Mutating a nanobody against Peptoniphilus coxii chorismate mutase

The starting design was a nanobody (VHH) of 122 residues, and it had no dependable placement on its target, chorismate mutase from Peptoniphilus coxii. All structures and binding effects described here were computed, not measured.

Target sequence, possibly a single domain of the enzyme: MERLRMEIDAIDDDVIRLLEKRFALSRAIGEEKKKEKREVKDGKRETFILEKIEKLAPEYNGEIALLYARLFELSRGLQA

Starting binder sequence: QVQLVESGGGVVQAGGSLRLSCAASGSISRIYVAAWYRQAPGNVRRLVAAIGRSPSSTNYEDSVRGRFTISRDNAENTVSLQMNSLKPEDTAIYYCNVLYLDSSDGLWYMSWGQGTQVTVSS

Predicted structure:
């Protein structure tokens, strides 16, 4: 029990750091789109990510896709 | 816009069965993943079952495994939860939740139904 919790804690450290970087990049991408006068919406990119989740996470792709649905929403807000 | 309408809830005696249905309508192109959640009084909404794009890509809360079956009909844009061997502990408001592609803007959204009450009497 305690060993498994320690393993999850280490994974969570990595996940949190990666999410921080991902949101920073989402904001930067939004700024580049404004400079280039491109649309913020990118449904083809979202579809690509969902297909990647299916390939990379054969057991938990459904759960991960639900998490990414929230990430899509938040990322779209940062890029607006 | 996509609307989700749950049906099939109600009152049933312990040991009985119910089939919940969630029909999606509006500008829907396809569903990636669908799920059922439930919320008992005074508790948070918790995942009950989820189904991915593959019919065999399912996950269940431990307390319902073997009793509940989630399924989907992509032609009808419908998600169902067959609930067998119901217990009083299953009493809750059940919500469907889907991640779908909106045909009007080409973006992926997550949407919730309004909920349907399931009451299991002992």
């Amino acid at each position: 029990m305690e060993r498994l919790r320690m393993e999850i804690d280490a994974i969570d450290d990595d996940v949190i750091r990666l999410l921080e970087k991902r949101f920073a990049l989402s904001r930067a991408i939004g700024e580049e789109k404004k400079k280039e006068k491109r649309e913020v919406k990118d449904g083809k990119r979202e579809t690509f990510i969902l297909e990647k989740i299916e390939k990379l996470a054969p057991e938990y792709n459904g759960e991960i896709a639900l998490l990414y649905a929230r990430l899509f929403e938040l990322s779209r807000g940062l890029q607006a | 816009q996509v609307q989700l309408v749950e049906s099939g809830g109600g009152v049933v005696q312990a040991g009985g069965s119910l089939r919940l249905s969630c029909a999606a309508s509006g500008s829907i192109s396809r569903i990636y993943v669908a799920a059922w959640y439930r919320q008992a009084p005074g508790n948070v909404r918790r995942l009950v079952a989820a189904i991915g794009r593959s019919p065999s890509s399912t996950n269940y809360e431990d307390s319902v495994r073997g009793r509940f079956t989630i399924s989907r009909d992509n032609a009808e844009n419908t998600v169902s939860l067959q609930m067998n061997s119901l217990k009083p502990e299953d009493t809750a408001i059940y919500y469907c939740n889907v991640l779908y592609l909106d045909s009007s803007d080409g973006l992926w959204y997550m949407s919730w139904g309004q909920g349907t009450q399931v009451t299991v009497s002992s």

Residues were numbered sequentially along each chain, without an antibody numbering scheme. Each mutant was built on the baseline, meaning the best design up to that point, and compared with it. Mutations were always in the binder, and the contact partners named for them belong to the target.

1. Introducing Trp108→Arg and Tyr109→Asn was predicted to lower binding to the target. The pair replaced adjacent aromatic side chains in CDR3 with a charged one and a small polar one. Neither design could be placed reliably, so no contacts explained the drop, and the effects of the two mutations could not be separated. The starting design remained the baseline.

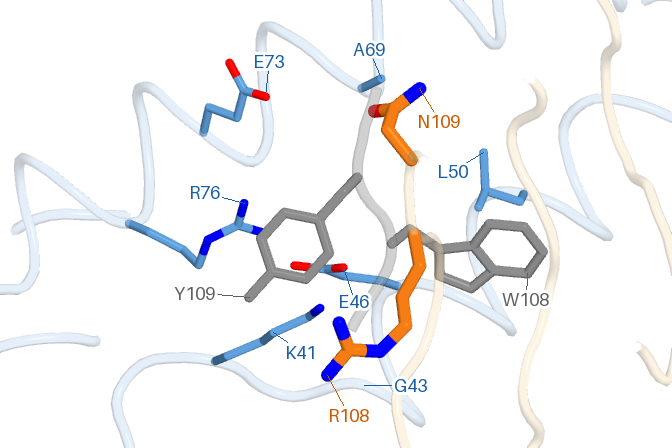
Trp108→Arg and Tyr109→Asn near target Glu46, Leu50 and Arg76, with old side chains in gray, new ones in orange and target residues in blue. In every panel, a dashed line is a polar contact in that particular model; the text follows the consensus of the predictions, so the two can differ.

2. The Asn59→Ile variant was judged detrimental to predicted binding. This CDR2 mutation exchanged an amide for a branched hydrocarbon whose side chain cannot form hydrogen bonds. Losing that polarity may have mattered, but with the pose uncertain before and after, no partner could be identified. Asn59 was retained.

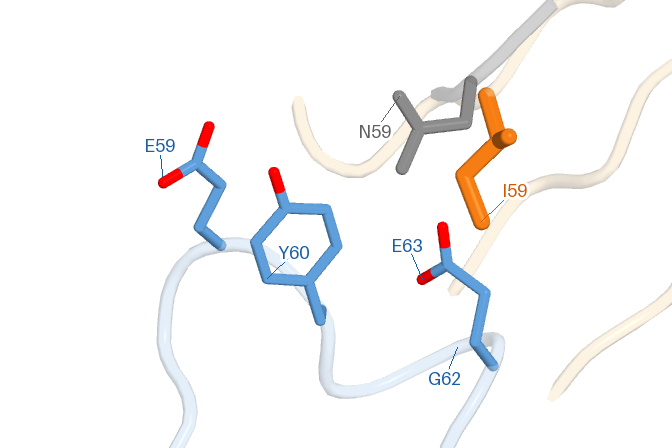
Asn59→Ile on the binder, with target Glu59, Tyr60 and Glu63.

3. With Leu107→Trp on the binder, predicted affinity roughly matched the baseline. The much larger side chain in CDR3 brought no evident benefit or penalty, and the binder still lacked a settled position. Leu107 stayed.

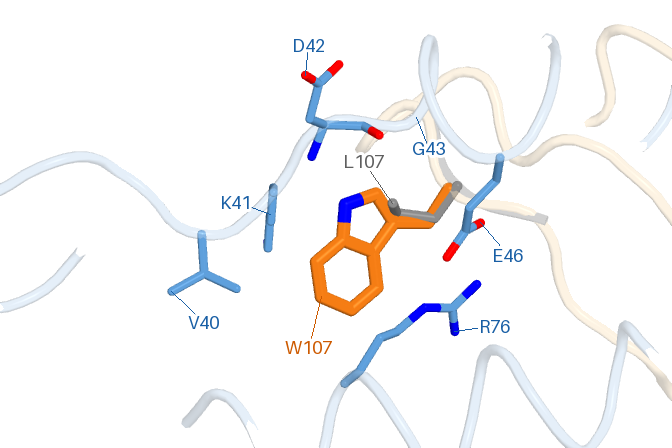
Leu107→Trp, with target Lys41, Gly43, Glu46 and Arg76.

4. Introducing Val33→Ala was predicted to raise binding. A credible pose emerged, with Ala33 in CDR1 resting against Gly62 in a target helix. Glycine has no side chain and lets a partner come close to the backbone, so trimming valine to a methyl group plausibly allowed the loop to seat there. This mutant became the baseline.

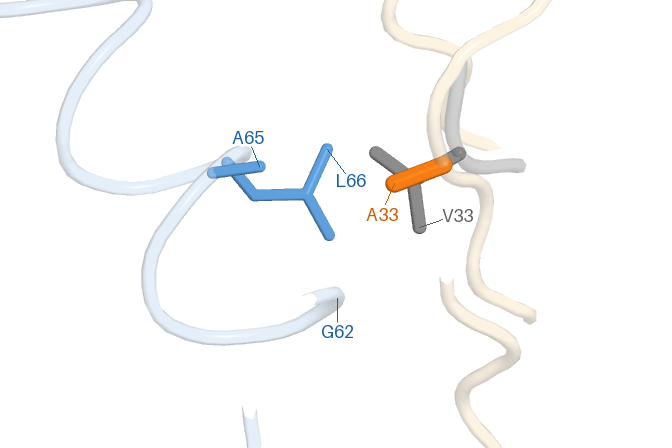
Val33→Ala, with target Gly62, Ala65 and Leu66.

5. The computed verdict on Trp108→Ile was unfavorable. In the baseline, Trp108 had packed against Glu46, Leu50 and Phe72, hydrogen-bonded to Thr47, and made backbone hydrogen bonds with Glu46 and Arg76. With isoleucine, the pose became uncertain again. Hydrophobicity alone appeared insufficient at this site, where the broad, flat indole offered both a large packing surface and a hydrogen-bond donor. Trp108 was kept.

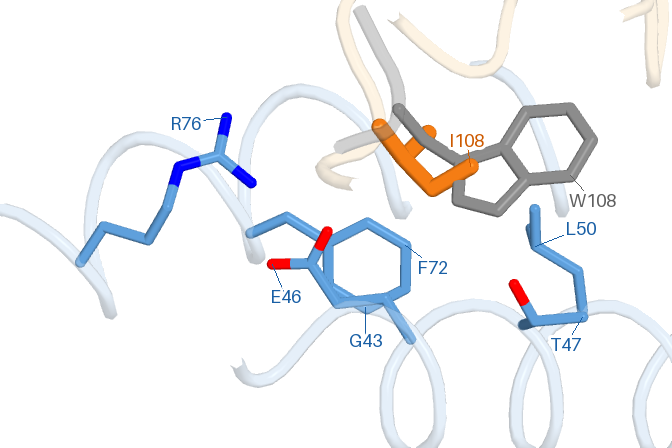
Trp108→Ile, with target Glu46, Thr47, Leu50 and Phe72.

6. For the mutant carrying Gly52→Asn and Leu99→Ile, predicted affinity fell below the baseline. Gly52 in CDR2 had only grazed Asn61 and Gly62, while Leu99 in CDR3 had packed against Leu50 and Ala65. The mutant had no reliable placement. Adding a side chain at 52 could have crowded a close approach, or branching nearer the backbone at 99 could have spoiled the hydrophobic fit. Neither mutation was tested alone, and both were dropped.

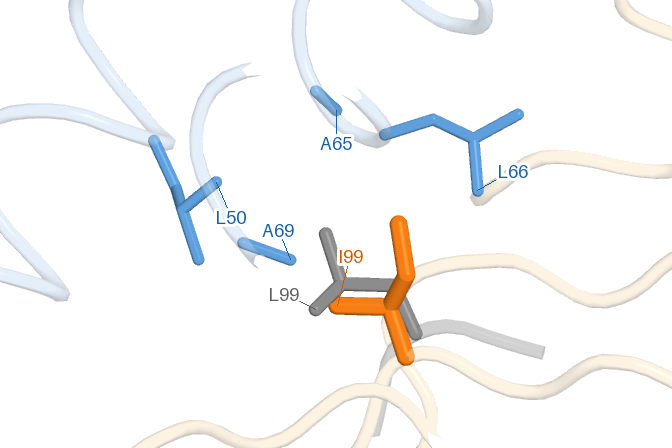
Leu99→Ile, with target Leu50, Ala65, Leu66 and Ala69.

7. Introducing Asn59→His was expected to strengthen binding. The asparagine had hydrogen-bonded to Glu63 and to the backbone of target Glu59, and had packed against Tyr60. Histidine kept the Glu63 bond and the Tyr60 contact, and packed against target Glu59 in place of the backbone bond. Elsewhere, binder Arg53 gained packing on Asn61, and binder Ala50 lost its contact with Glu63. The imidazole probably suited this acidic spot by adding ring surface while remaining able to hydrogen-bond, which the isoleucine of mutant 2 could not do. His59 entered the baseline.

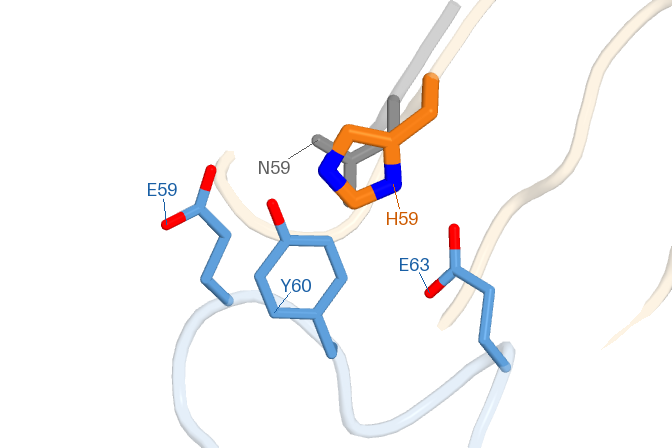
Asn59→His on the binder, with target Glu59, Tyr60 and Glu63.

8. The Arg53→Met variant was judged strongly detrimental to predicted binding. Arg53 in CDR2 had formed a salt bridge with target Glu54, packed against Glu54 and Asn61, and made a backbone hydrogen bond with Asn61. Methionine preserved the backbone bond and the Glu54 packing, but lost the salt bridge and the packing on Asn61. Either loss could have contributed, and this mutant did not distinguish them. The baseline was unchanged.

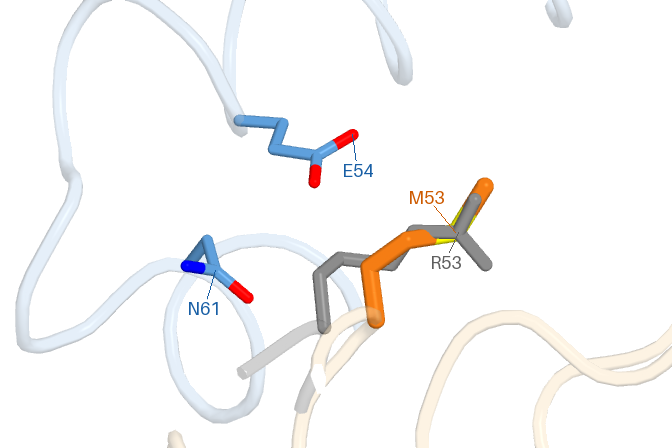
Arg53→Met, with target Glu54 and Asn61.

9. With Arg53→Gln and Leu107→Val on the binder, predicted affinity rose above the baseline. Glutamine gave up the salt bridge to target Glu54 but kept the packing on Glu54 and Asn61, along with the backbone bond. Leu107 had packed against Lys41 and Arg76, whereas the shorter valine reached only Lys41. Nearby, binder Asp105 gained a salt bridge with Lys41, while Trp108 lost its Phe72 packing and its backbone bond with Arg76. Neither mutation could take sole credit, but a positive charge at 53 was evidently dispensable in this combination. Both were carried forward.

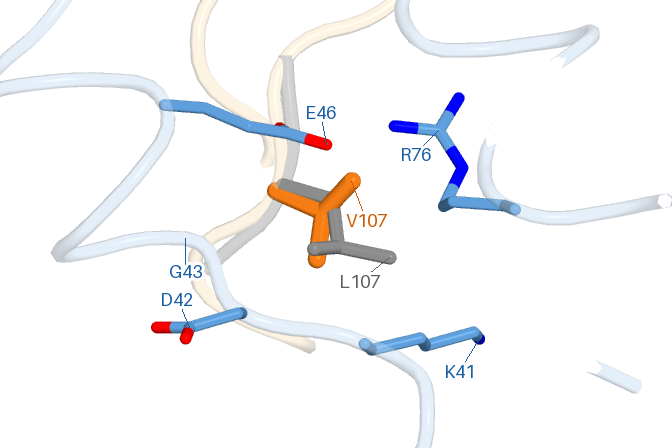
Leu107→Val, with target Lys41, Gly43, Glu46 and Arg76.

10. Introducing Gln53→Met was predicted to weaken binding. As in mutant 8, methionine retained the packing on target Glu54 and the backbone bond with Asn61, but no longer packed against Asn61. This time there was no salt bridge to lose, which pointed to the fit against Asn61 as the shared shortcoming in this pose. Gln53 stayed in the baseline.

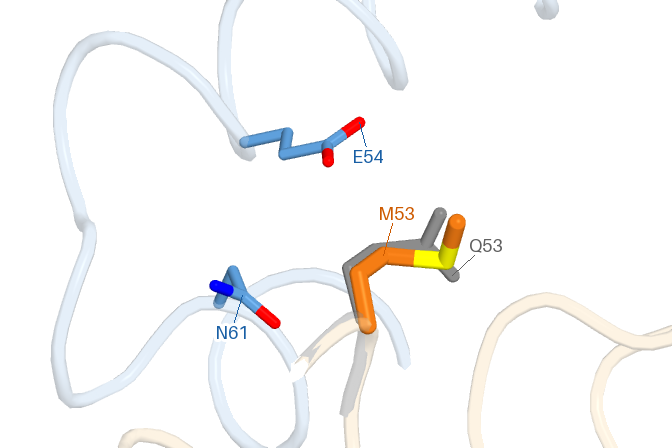
Gln53→Met, with target Glu54 and Asn61.

11. The computed verdict on Trp108→Tyr was a large loss of binding. Tryptophan had been packing against Glu46 and Leu50, with a hydrogen bond to Thr47 and a backbone bond with Glu46. With tyrosine, the binder could no longer be positioned with confidence. Tyrosine is also aromatic and can donate a hydrogen bond, so the site seemed to depend on the particular size and geometry of the indole. The mutation was discarded.

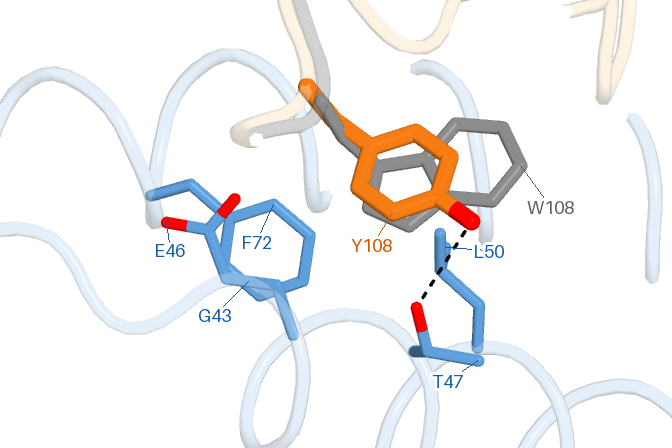
Trp108→Tyr, with target Glu46, Thr47, Leu50 and Phe72.

12. For the Val107→Asp variant, predicted affinity decreased relative to the baseline. Valine had packed against Lys41. Aspartate formed salt bridges with Lys41 and Arg76, but also brought its negative charge close to Glu46. In CDR1, binder Arg30 gained packing on Glu51 and salt bridges with target Glu51 and Glu54, while binder Tyr32 lost its Ala65 packing and its hydrogen bonds to the backbone of Leu50 and Glu54. Repulsion from Glu46 and the cost of stripping water from a carboxylate may have outweighed the new ion pairs, though the CDR1 rearrangement complicated that reading. Val107 was retained.

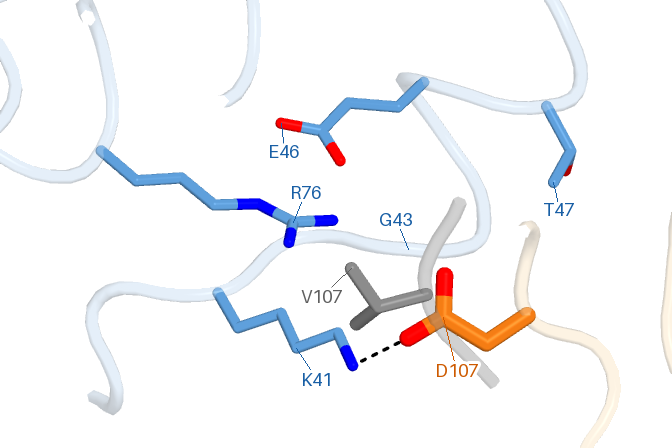
Val107→Asp, with target Lys41, Glu46 and Arg76.

13. Introducing Tyr32→Pro was predicted to lower binding. Tyr32 in CDR1 had packed against Leu50 and Ala65 and hydrogen-bonded to the backbone of target Leu50 and Glu54. Proline made no lasting contact with the target. Binder Gln53 also lost its packing on Asn61, although Trp108 recovered its backbone bond with Arg76. Proline probably lacked the reach to cover this helical surface, and its rigid backbone may have altered the loop. The baseline kept Tyr32.

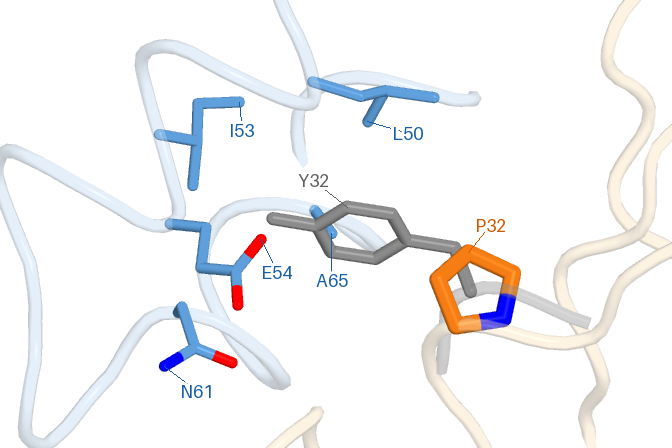
Tyr32→Pro, with target Leu50, Glu54 and Ala65.

14. The variant combining Gln53→Met and Met110→Glu was judged beneficial to predicted binding. Met110 in CDR3 had packed against Leu66 and Ala69, whereas Glu110 formed a salt bridge with Arg70, and the pose shifted. Met53 now kept all the glutamine's contacts, including the packing on Asn61, and also reached target Ile53. Binder Arg30 gained salt bridges with target Glu51 and Glu54. Binder Tyr32 gave up its Ala65 packing and its bonds to the target backbone, and hydrogen-bonded to Glu51 instead. Because Gln53→Met alone had been unfavorable on this same baseline, the gain appeared to depend on Glu110, perhaps through a shift that gave methionine a better seat. Glu110 was not tested alone, so the methionine's share remained unknown. Both mutations joined the baseline.

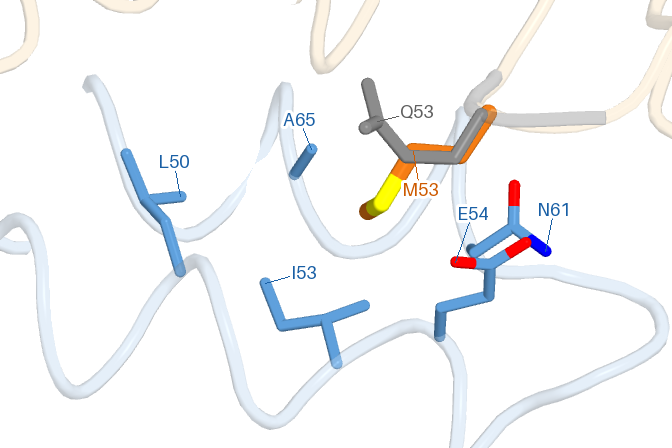
Gln53→Met on the binder, with target Ile53, Glu54 and Asn61.

15. With Thr58→Arg and Trp108→Glu on the binder, predicted affinity fell far below the baseline. Thr58 in CDR2 had only brushed Glu63, and arginine found no stable partner. In the shifted pose, Trp108 had packed against Glu46, Thr47, Leu50, Ala69 and Phe72, with hydrogen bonds to Glu46 and Thr47. Glutamate still packed against Glu46 and Leu50, made backbone bonds with Lys41 and Thr47, and formed a salt bridge with Lys41. However, it lost the packing on Thr47, Ala69 and Phe72 and placed like charge beside Glu46. Elsewhere, binder Ser54 gained hydrogen bonds to Asn61 and the Pro58 backbone, and binder Leu99 traded Leu66 for Leu50. Losing the indole was the likelier cause, given mutants 5 and 11, but Arg58 could not be excluded. Neither mutation was kept.

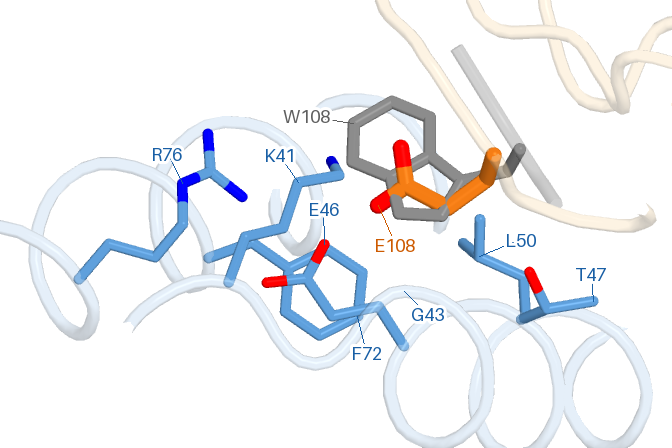
Trp108→Glu, with target Lys41, Glu46, Leu50 and Phe72.

16. Introducing Tyr32→Lys and Ser54→Arg was predicted to lower binding sharply. Tyr32 had packed against Leu50 and Glu51 and hydrogen-bonded to Glu51, while Ser54 in CDR2 had lightly touched Pro58 and Asn61. The mutant yielded no trustworthy pose, even though the added positive charges might have seemed suited to the nearby target glutamates. Loss of the tyrosine ring or crowding by arginine could each have been responsible. The baseline stood.

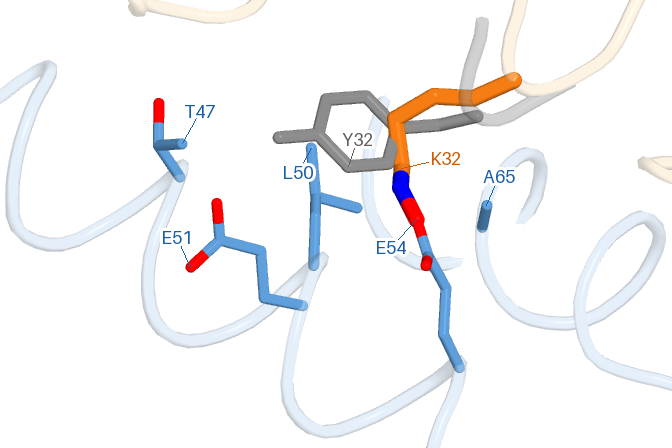
Tyr32→Lys, with target Leu50, Glu51 and Glu54.

17. The computed verdict on Val107→Ser with Trp108→Phe was strongly unfavorable. Val107 had packed against Gly43 and Lys44, next to the broad footprint of Trp108, and the mutant could not be placed reliably. Phenylalanine is smaller than tryptophan and lacks its ring NH, so the result agreed with the other replacements at 108. The loss of nonpolar surface at 107 may also have contributed. Both mutations were rejected.

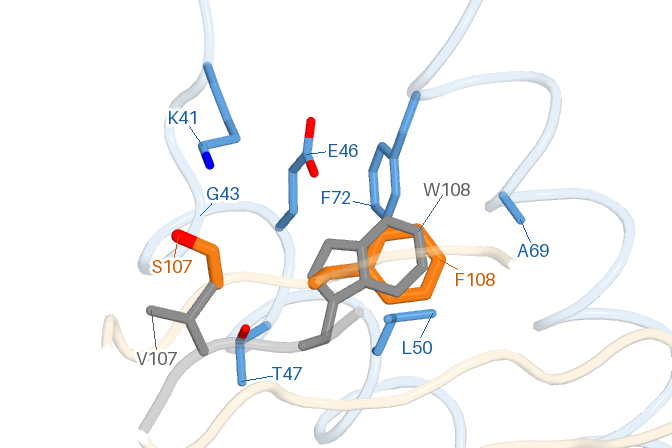
Trp108→Phe and Val107→Ser, with target Gly43, Glu46, Leu50 and Phe72.

The best design overall was mutant 14, which differed from the start by Val33→Ala, Arg53→Met, Asn59→His, Leu107→Val and Met110→Glu. It was predicted to bind far better than the starting design, with moderate confidence in the modelled interface.

Final binder sequence: QVQLVESGGGVVQAGGSLRLSCAASGSISRIYAAAWYRQAPGNVRRLVAAIGMSPSSTHYEDSVRGRFTISRDNAENTVSLQMNSLKPEDTAIYYCNVLYLDSSDGVWYESWGQGTQVTVSS

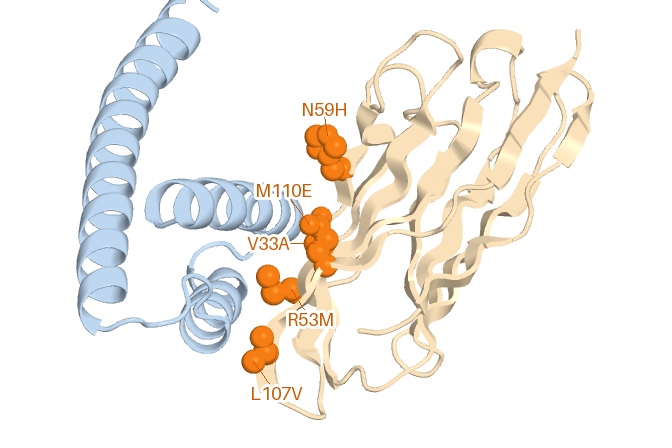
The final complex, with the target in pale blue, the binder in pale orange and the side chains that differ from the start as orange spheres.

The predictions favored a binder that covered the target's nonpolar helical surface and matched the charges around it. The clearest preference was for tryptophan at binder position 108, spanning target Glu46, Thr47, Leu50, Ala69 and Phe72 with a combination of packing and hydrogen bonding. Binder Leu99 supplied aliphatic packing on Ala65, Leu66 and Ala69, and Tyr32 laid a ring on Leu50 while hydrogen-bonding to Glu51. A small side chain was favored at binder position 33, where alanine ended up against Leu66. The compact, nonpolar Val107 sat against target Gly43 and Lys44, with binder Asp105 making a backbone bond with Lys44.

Around that core, the models favored a hydrogen-bonding ring at binder position 59, facing target Glu63. Binder Ser57 added hydrogen bonds to Asn61 and to the backbone of target Glu59 and Gly62. Position 53 did best with a side chain that packed against both target Glu54 and Asn61, a role methionine filled only alongside Glu110. The final salt bridges joined binder Glu110 to target Arg70, and binder Arg30 to target Glu51 and Glu54, although Arg30 was never varied.

The predictions argued against replacing Trp108, even with another aromatic, against removing the ring at 32, and against acidic side chains at 107 or 108, close to target Glu46. New salt bridges did not by themselves signal better predicted binding, and the value of a side chain could change with the pose of the whole binder.